# Fitting a nanobody to holo-[acyl-carrier-protein] synthase

How does a binder grip a surface where greasy side chains lie among charged ones? Covering hydrocarbon is generally rewarding, but taking water away from a charge is costly unless a polar partner replaces it. That was the problem posed by this site on holo-[acyl-carrier-protein] synthase from Pleomorphochaeta sp.

The target sequence: MNKIGVDIVNIERISKLNDYAIKRLFNKVEVDKANSITNEKSRVEFLAGRFAAKEALAKALGVGFTKLIPSEIVITNLDSGQPEIKIEGKTLDAYPNLEMQVSISHDYPCAVAVVLVEDLNGKS

The starting nanobody, a VHH of 115 residues: QVQLQESGGGLVQPGGSLRLSCAASGSVSSVWLYGWYRQPPGKQREWVATIFSFGDTAYADSVKGRFAISRDNAKNTVYLQMNDLKPEDTAVYYCNAESAMSESWGQGTQVTVSS

Co-folded model of the target and the binder:
Amino acid sequence: MNKIGVDIVNIERISKLNDYAIKRLFNKVEVDKANSITNEKSRVEFLAGRFAAKEALAKALGVGFTKLIPSEIVITNLDSGQPEIKIEGKTLDAYPNLEMQVSISHDYPCAVAVVLVEDLNGKS
Amino acid sequence: QVQLQESGGGLVQPGGSLRLSCAASGSVSSVWLYGWYRQPPGKQREWVATIFSFGDTAYADSVKGRFAISRDNAKNTVYLQMNDLKPEDTAVYYCNAESAMSESWGQGTQVTVSS
């Protein structure tokens, strides 16, 4: 059975984060991509969408960021533009058999993400 | 939402120590990080330290090695241990909590470092 999580993030919340928080909440790939976006509004919306996806995964698994390390949850885009979500590092060690799907949308002042997850190891 | 209440401020001599406390109540499970900020007299509020829900910590350069942020999860209380205090540490100290849709601030506690 797939589990589902949904999260909404106020985009302005992301704009208030300092550099320390950004580096701890996002993967280096995501930070580098955000830094290539010259328009500030677009950059903040990009990060808000990524963080909404991380929160949605946490909700779907029924855990908090004590079990999931946000910087190890990586959202990228396929060639089609469709978002993809993967995990790495210690988070992958804890959850080695997740299959995940993600959808992200934003319209100021909010970004929203939905994550479907199946933990193949637990047969949930 | 989350309510925050600071305590532990006061008057201390240079080189002394204080421990600030920030008791959190309400929707504490949704908090992704807690922070300490300070506002020196006549200056803008500035960041001091952060503790994340996953336990990581970060500090402003001006306080590294002297201040330590920690959290007691059972009591939902965040602490700021301030050692080797200097006159420039004089400020109102604020506790902050961040979540996806909101932020919360305490009322502030005065710290005065004076001989």
């Amino acid at each position: 059975m797939n589990k589902i999580g949904v999260d909404i993030v106020n985009i302005e919340r992301i704009s208030k984060l300092n550099d320390y928080a950004i580096k701890r909440l996002f993967n280096k790939v995501e930070v580098d991509k955000a830094n290539s976006i010259t328009n500030e509004k677009s950059r903040v919306e990009f990060l808000a969408g990524r963080f909404a996806a991380k929160e949605a995964l946490a909700k779907a698994l029924g855990v908090g960021f004590t079990k999931l390390i946000p910087s190890e949850i990586v959202i990228t885009n396929l060639d089609s533009g469709q978002p993809e979500i993967k995990i790495e590092g210690k988070t992958l060690d804890a959850y080695p058999n997740l299959e995940m799907q993600v959808s992200i949308s934003h319209d100021y002042p909010c970004a929203v993400a939905v994550v479907l997850v199946e933990d193949l190891n637990g047969k949930s | 939402q989350v309510q925050l209440q600071e305590s532990g401020g006061g008057l201390v001599q240079p080189g002394g120590s204080l421990r600030l406390s920030c008791a959190a109540s309400g929707s504490v499970s949704s908090v992704w990080l807690y922070g300490w900020y300070r506002q020196p007299p006549g200056k803008q509020r500035e960041w001091v330290a952060t503790i994340f829900s996953f336990g990581d910590t970060a500090y402003a350069d001006s306080v590294k090695g002297r201040f330590a942020i920690s959290r007691d999860n059972a009591k939902n209380t965040v602490y700021l241990q301030m050692n080797d205090l200097k006159p420039e540490d004089t400020a109102v100290y604020y506790c902050n909590a961040e979540s996806a849709m909101s932020e919360s601030w305490g009322q502030g506690t005065q710290v005065t470092v004076s001989s």

Residues were numbered sequentially along each chain, without an antibody numbering scheme. Every structure here was predicted, and every binding verdict was computed from those structures rather than measured. A script chose the mutations, applying each set to the best design so far, which we will call the baseline.

## Trial 1: Asp56 to Leu and Met101 to Leu

Relative to the starting baseline, Asp56 to Leu in CDR2 with Met101 to Leu in CDR3 was predicted to disfavor complex formation. Both mutations made the loops greasier, but neither the starting nanobody nor this variant could be placed reliably on the target, so no contacts could explain the difference. The starting design remained the baseline.

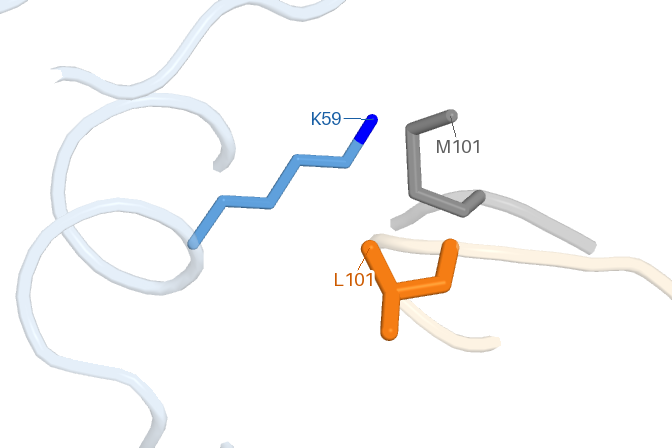
Met101 to Leu near target Lys59, with the old binder laid onto the new pose, the old side chain in gray, the new in orange and the target in blue. These views use one predicted model apiece and draw its polar contacts as dashes; only those that persist from model to model count as bonds in the text.

## Trial 2: Trp32 to Phe and Ala100 to Ser

With Trp32 to Phe in CDR1 and Ala100 to Ser in CDR3, the nanobody was expected to bind more strongly. A credible pose now emerged. Phe32 rested against the target's Leu17, Leu25 and Phe51, a hydrophobic patch suited to a plain aromatic ring. Ser100 lay along a target strand, touching Val9, hydrogen bonding to the backbone of Ile8 and pairing backbone to backbone with Asn10. Either mutation, or both, could have been responsible, and both were carried forward.

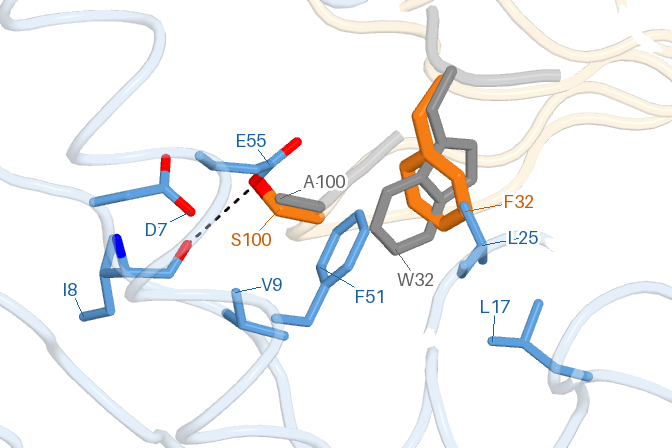
Trp32 to Phe and Ala100 to Ser, with target Ile8, Val9, Leu17, Leu25 and Phe51.

## Trial 3: Ser99 to Thr and Met101 to Leu

Given Ser99 to Thr and Met101 to Leu, both in CDR3, the expectation was improved binding. Position 99 only grazed target Arg13, before and after. Met101 had touched target Ile8, Val9 and Asn10, whereas Leu101 touched just Ile8. Perhaps the less flexible leucine cost less to hold still, but the contacts offered no clear explanation. Both mutations joined the baseline.

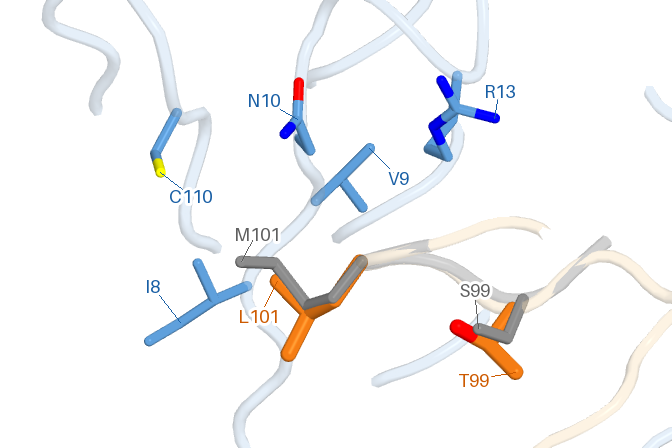
Ser99 to Thr and Met101 to Leu, with target Ile8, Val9, Asn10 and Arg13.

## Trial 4: Ser53 to Val and Ser102 to Trp

Once the binder acquired Ser53 to Val in CDR2 and Ser102 to Trp in CDR3, the modelled complex was about as stable as before. Val53 settled against target Phe65, which serine had merely brushed, while Trp102, for all its size, still only skimmed target Arg13. The binder's Ser100 gained contact with target Phe51 and a hydrogen bond to Glu55. These extra contacts brought no net benefit, and neither mutation was kept.

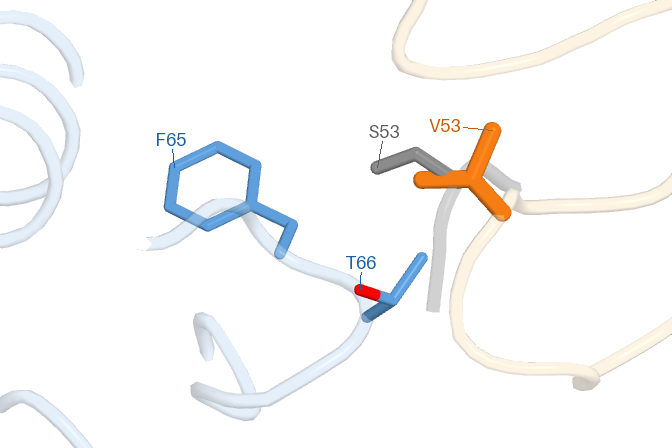
Ser53 to Val beside target Phe65 and Thr66.

## Trial 5: Ser100 to Tyr

For Ser100 to Tyr in CDR3, the computed binding verdict was strongly unfavorable. Serine had nestled against the target strand from Ile8 to Asn10, and with tyrosine the nanobody no longer had a dependable pose. The likely reason was that a large ring could not fit where a small hydroxyl had reached the backbone. Ser100 stayed.

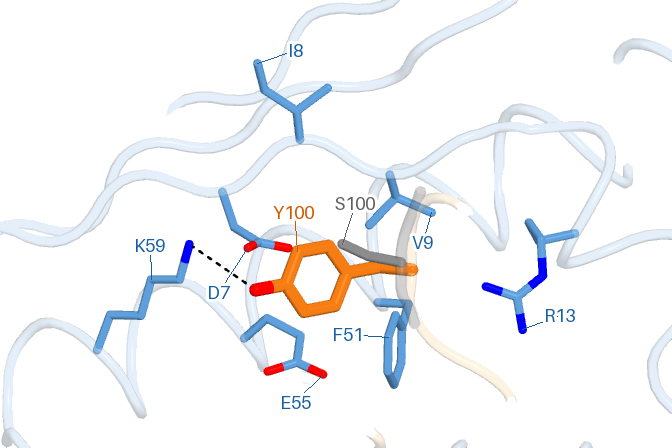
Ser100 to Tyr among target Asp7, Ile8, Val9, Phe51 and Glu55.

## Trial 6: Glu103 to Tyr

Next came Glu103 to Tyr in CDR3, and predicted affinity worsened. Glutamate had leaned on target Arg13 and formed salt bridges with both Arg13 and Lys16. Tyrosine preserved the packing but lost the bridges, suggesting that this basic patch preferred a negatively charged partner. The baseline kept Glu103.

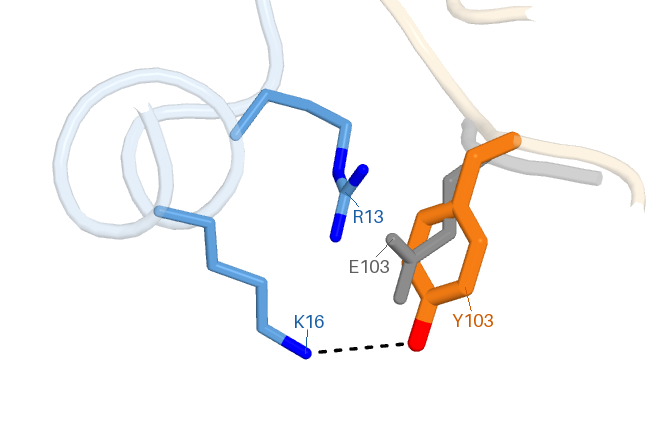
Glu103 to Tyr beside target Arg13 and Lys16.

## Trial 7: Ser100 to Val

Compared with the baseline, Ser100 to Val was predicted to disfavor complex formation severely. Serine's hydrogen-bonded fit along target Ile8 to Asn10 gave way to an uncertain placement of the whole binder. Valine is much smaller than tyrosine, so even modest branching, loss of the hydroxyl, or both together seemed too much for this CDR3 position. The mutation was dropped.

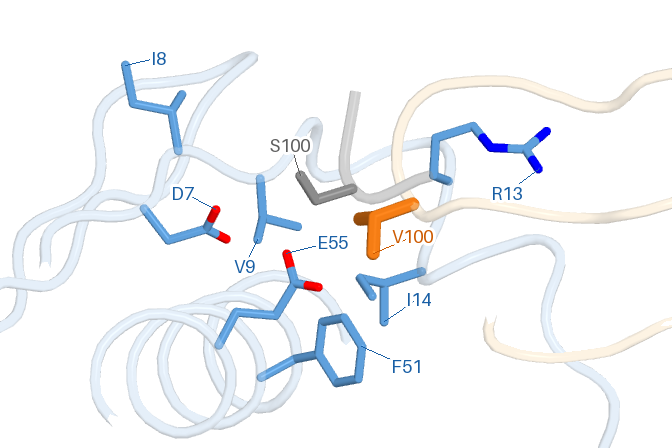
Ser100 to Val among target Asp7, Ile8, Val9, Phe51 and Glu55.

## Trial 8: Phe52 to Asp

With Phe52 to Asp in CDR2, the nanobody was expected to bind far less strongly. The phenyl ring had covered Ala21, Arg24 and Leu25 on a target helix, and the variant had no trustworthy pose. Although an arginine lay nearby, a short carboxylate was probably a poor substitute for that broad nonpolar cover. Phe52 was retained.

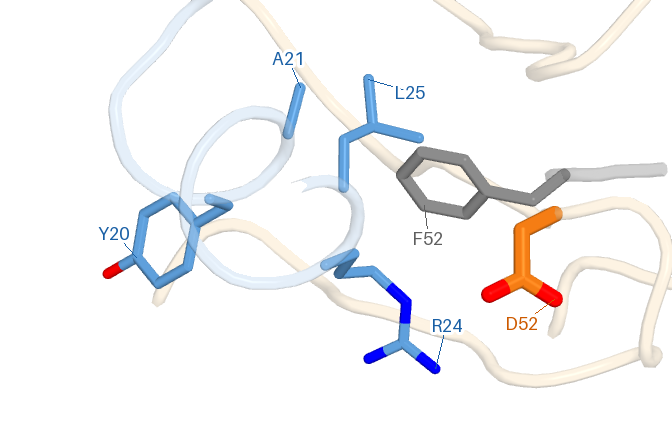
Phe52 to Asp, with target Tyr20, Ala21, Arg24 and Leu25.

## Trial 9: Thr99 to Glu and Glu103 to Asp

Given Thr99 to Glu and Glu103 to Asp in CDR3, the prediction was diminished binding. Position 99 still hardly met target Arg13, and Asp103 preserved the salt bridges to Arg13 and Lys16. Nearby, binder Ser100 traded its hydrogen bond to the target's Ile8 backbone for one to Glu55, and binder Ser102 gained a backbone hydrogen bond with Arg13. The loop may have shifted unhelpfully, though neither mutation could be blamed alone. Both were discarded.

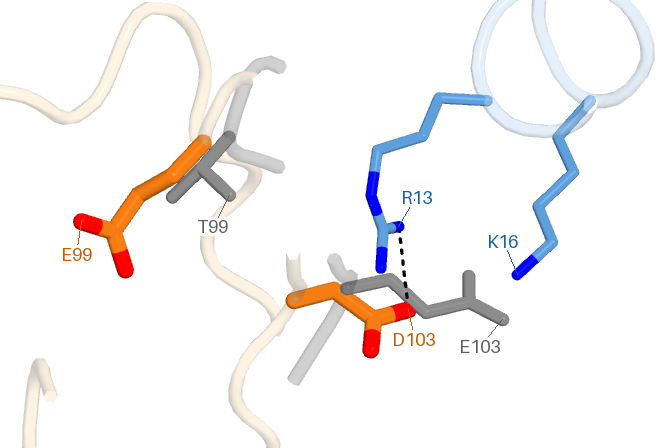
Thr99 to Glu and Glu103 to Asp, with target Arg13 and Lys16.

## Trial 10: Phe52 to Trp and Thr99 to Tyr

When the binder acquired Phe52 to Trp in CDR2 and Thr99 to Tyr in CDR3, the modelled complex became much less stable. No convincing pose remained. Phe52 had fitted against target Ala21, Arg24 and Leu25, while Thr99 scarcely reached Arg13. Crowding at position 52 was therefore plausible, but the tyrosine could also have contributed. The baseline stood.

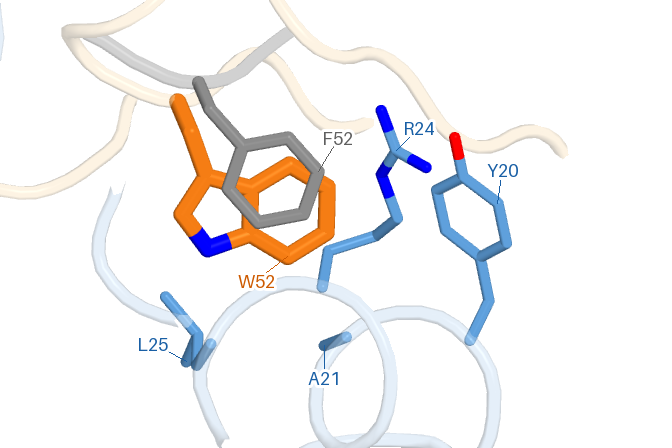
Phe52 to Trp, with target Tyr20, Ala21, Arg24 and Leu25.

## Trial 11: Phe32 to Tyr

For Phe32 to Tyr in CDR1, the predicted effect on binding was unfavorable. Both rings lay against target Leu25 and Phe51, so the contacts did not distinguish them. One reading was that the added hydroxyl paid a price for entering a hydrophobic patch. Phe32 stayed.

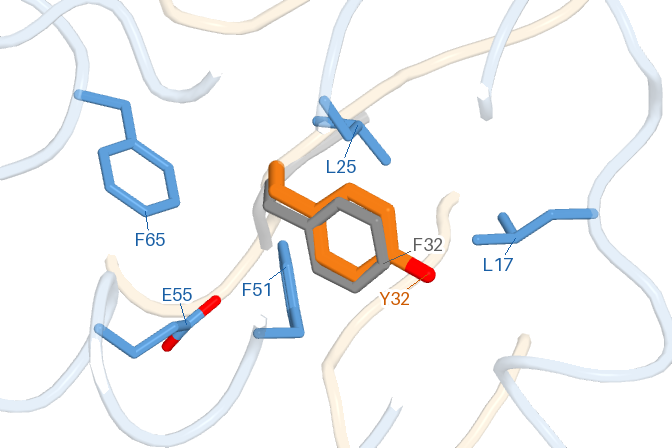
Phe32 to Tyr among target Leu17, Leu25, Phe51, Glu55 and Phe65.

## Trial 12: Ser102 to His

The mutation here was Ser102 to His in CDR3, and computed affinity improved. Histidine, like serine and the earlier tryptophan, made only glancing contact with target Arg13, which left the gain unexplained. His102 entered the baseline.

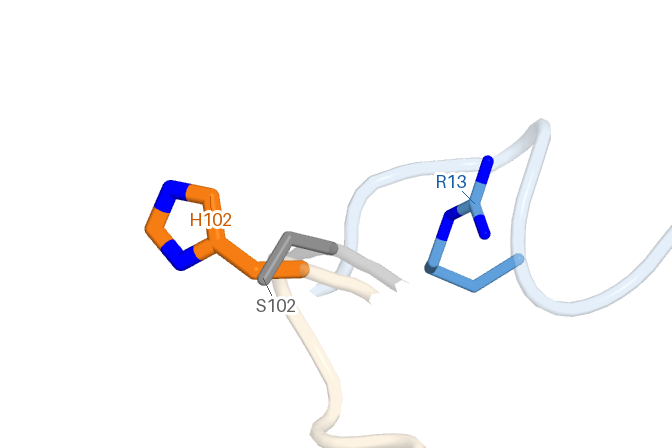
Ser102 to His beside target Arg13.

## Trial 13: Val28 to Thr, Ser30 to Arg and Ser53 to Ala

Relative to the baseline, Val28 to Thr and Ser30 to Arg in CDR1, together with Ser53 to Ala in CDR2, were predicted to favor complex formation. Ser30 had made no lasting contact, but the long Arg30 reached target Asp7 and Glu55 to form salt bridges, despite the like charge of Lys59 nearby. Ala53 rested on target Phe65, which serine had only brushed, and position 28 remained without a steady partner.

Elsewhere, binder Phe54 gained a backbone-to-backbone hydrogen bond with target Phe65. Binder Ser100 picked up packing against target Phe51 and a hydrogen bond to Glu55, while binder Glu103 lost its bridge to Lys16. The arginine offered an appealing explanation, but no variant isolated it. All three mutations were carried forward.

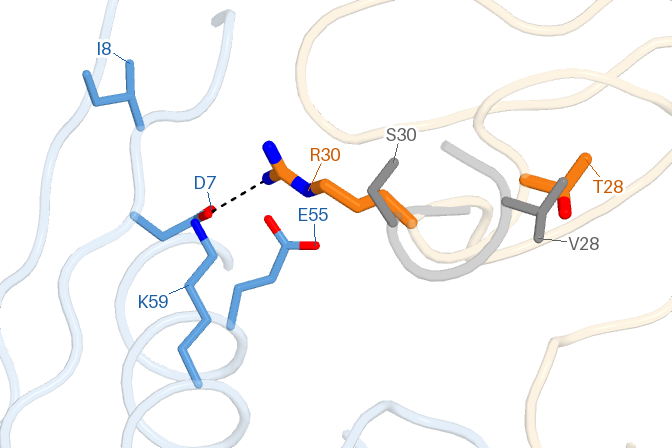
Ser30 to Arg and Val28 to Thr, with target Asp7, Ile8, Glu55 and Lys59.

## Trial 14: Leu33 to Phe

With Leu33 to Phe in CDR1, the nanobody was expected to bind much more weakly. Leucine had only lightly touched target Leu17 and Ala21, yet the variant could not be positioned with confidence. The larger ring may have crowded the helix or disturbed the nanobody's own loops. Leu33 remained.

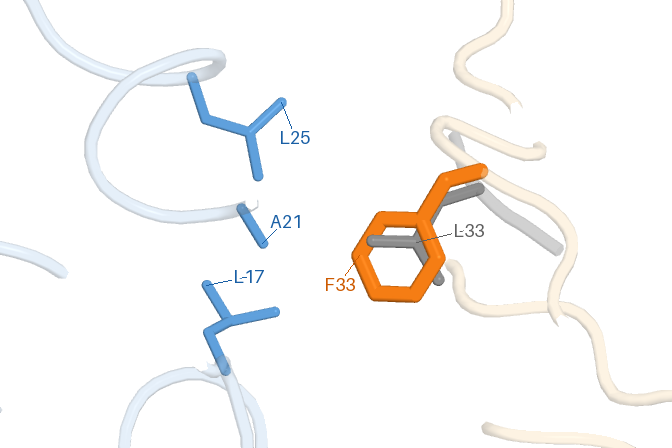
Leu33 to Phe near target Leu17, Ala21 and Leu25.

## Trial 15: Ser100 to Gly

Given Ser100 to Gly in CDR3, the expectation was diminished binding. Glycine kept the backbone hydrogen bond with target Asn10 but gave up the packing on Val9 and Phe51 and the hydrogen bond to Glu55. The setback was smaller than with valine or tyrosine, suggesting that small size preserved the pose while serine's side chain added useful contacts. The baseline kept serine.

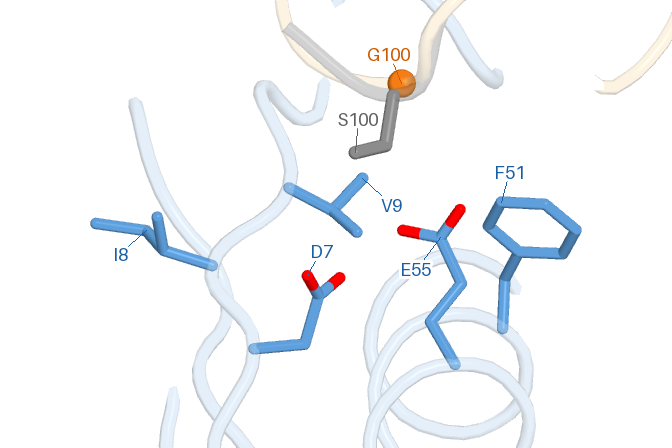
Ser100 to Gly among target Asp7, Ile8, Val9, Phe51 and Glu55.

## Trial 16: Phe52 to Ser

Once the binder acquired Phe52 to Ser in CDR2, the complex was predicted to be far less stable. Without the ring over target Ala21, Arg24 and Leu25, the pose again became unreliable. Since neutral serine fared badly too, aspartate's charge was unlikely to have been the whole problem earlier, and the missing nonpolar surface seemed the common cause. Phe52 stayed.

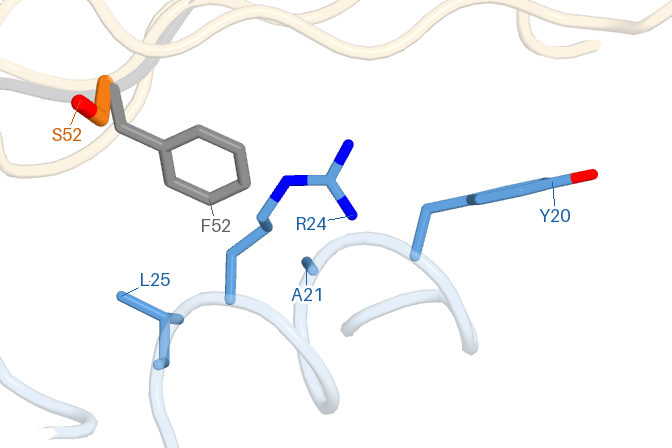
Phe52 to Ser, with the variant laid onto the earlier design's pose beside target Tyr20, Ala21, Arg24 and Leu25.

## Trial 17: Glu98 to Thr

Then came Glu98 to Thr in CDR3, and predicted affinity improved. Glutamate had formed a salt bridge with target Arg13, which threonine barely reached. The binder's Glu103 switched its bridge from Arg13 to Lys16, its Arg30 gained packing against target Lys59, and its Ser100 lost contact with Phe51 and Glu55. This reshuffling did not clearly explain the gain, although the original bridge may not have repaid the cost of desolvating glutamate. Thr98 was kept.

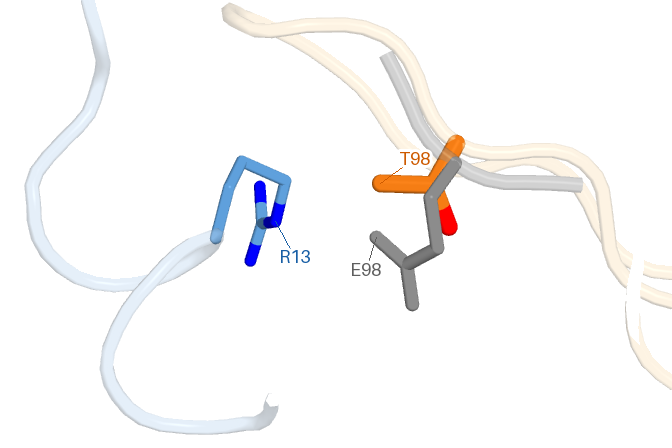
Glu98 to Thr beside target Arg13.

## The resulting design

The design from trial 17 was the best overall, with far better predicted binding than the start and a confidently modelled interface. It carried Val28 to Thr, Ser30 to Arg, Trp32 to Phe, Ser53 to Ala, Glu98 to Thr, Ser99 to Thr, Ala100 to Ser, Met101 to Leu and Ser102 to His.

Its sequence: QVQLQESGGGLVQPGGSLRLSCAASGSTSRVFLYGWYRQPPGKQREWVATIFAFGDTAYADSVKGRFAISRDNAKNTVYLQMNDLKPEDTAVYYCNATTSLHESWGQGTQVTVSS

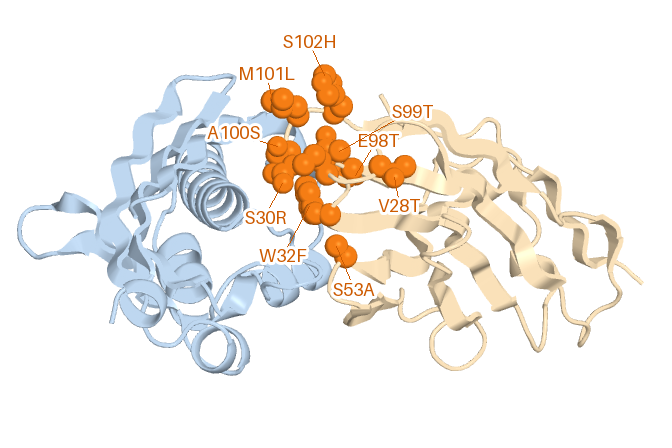
The whole final complex, with the target in pale blue, the binder in pale orange and side chains that differ from the start as orange spheres.

## What this target wanted from a binder

The predictions favored phenylalanine at binder position 32, against target Leu25, Phe51 and Phe65, and at 52, across Ala21, Arg24 and Leu25. Binder Ala53 and Phe54 extended that nonpolar surface over Phe65. The binder's Trp47, Ala58 and Asp61 met target Tyr20, and its Asp56 and Thr57 held Arg24, though none of these supporting residues was tested alone.

Along the target strand, the preference was for a small hydrogen-bonding serine at 100, with Leu101 beside it. Complementary charges completed the interface: Arg30 faced target Asp7 and Glu55, and Glu103 faced Arg13 and Lys16. Thr98 and His102 were also favored, for less evident reasons.

The predictions argued against added bulk at 33 or 100, glycine at 100, a ring hydroxyl at 32, small polar residues at 52, and trading the acid at 103 for a neutral ring.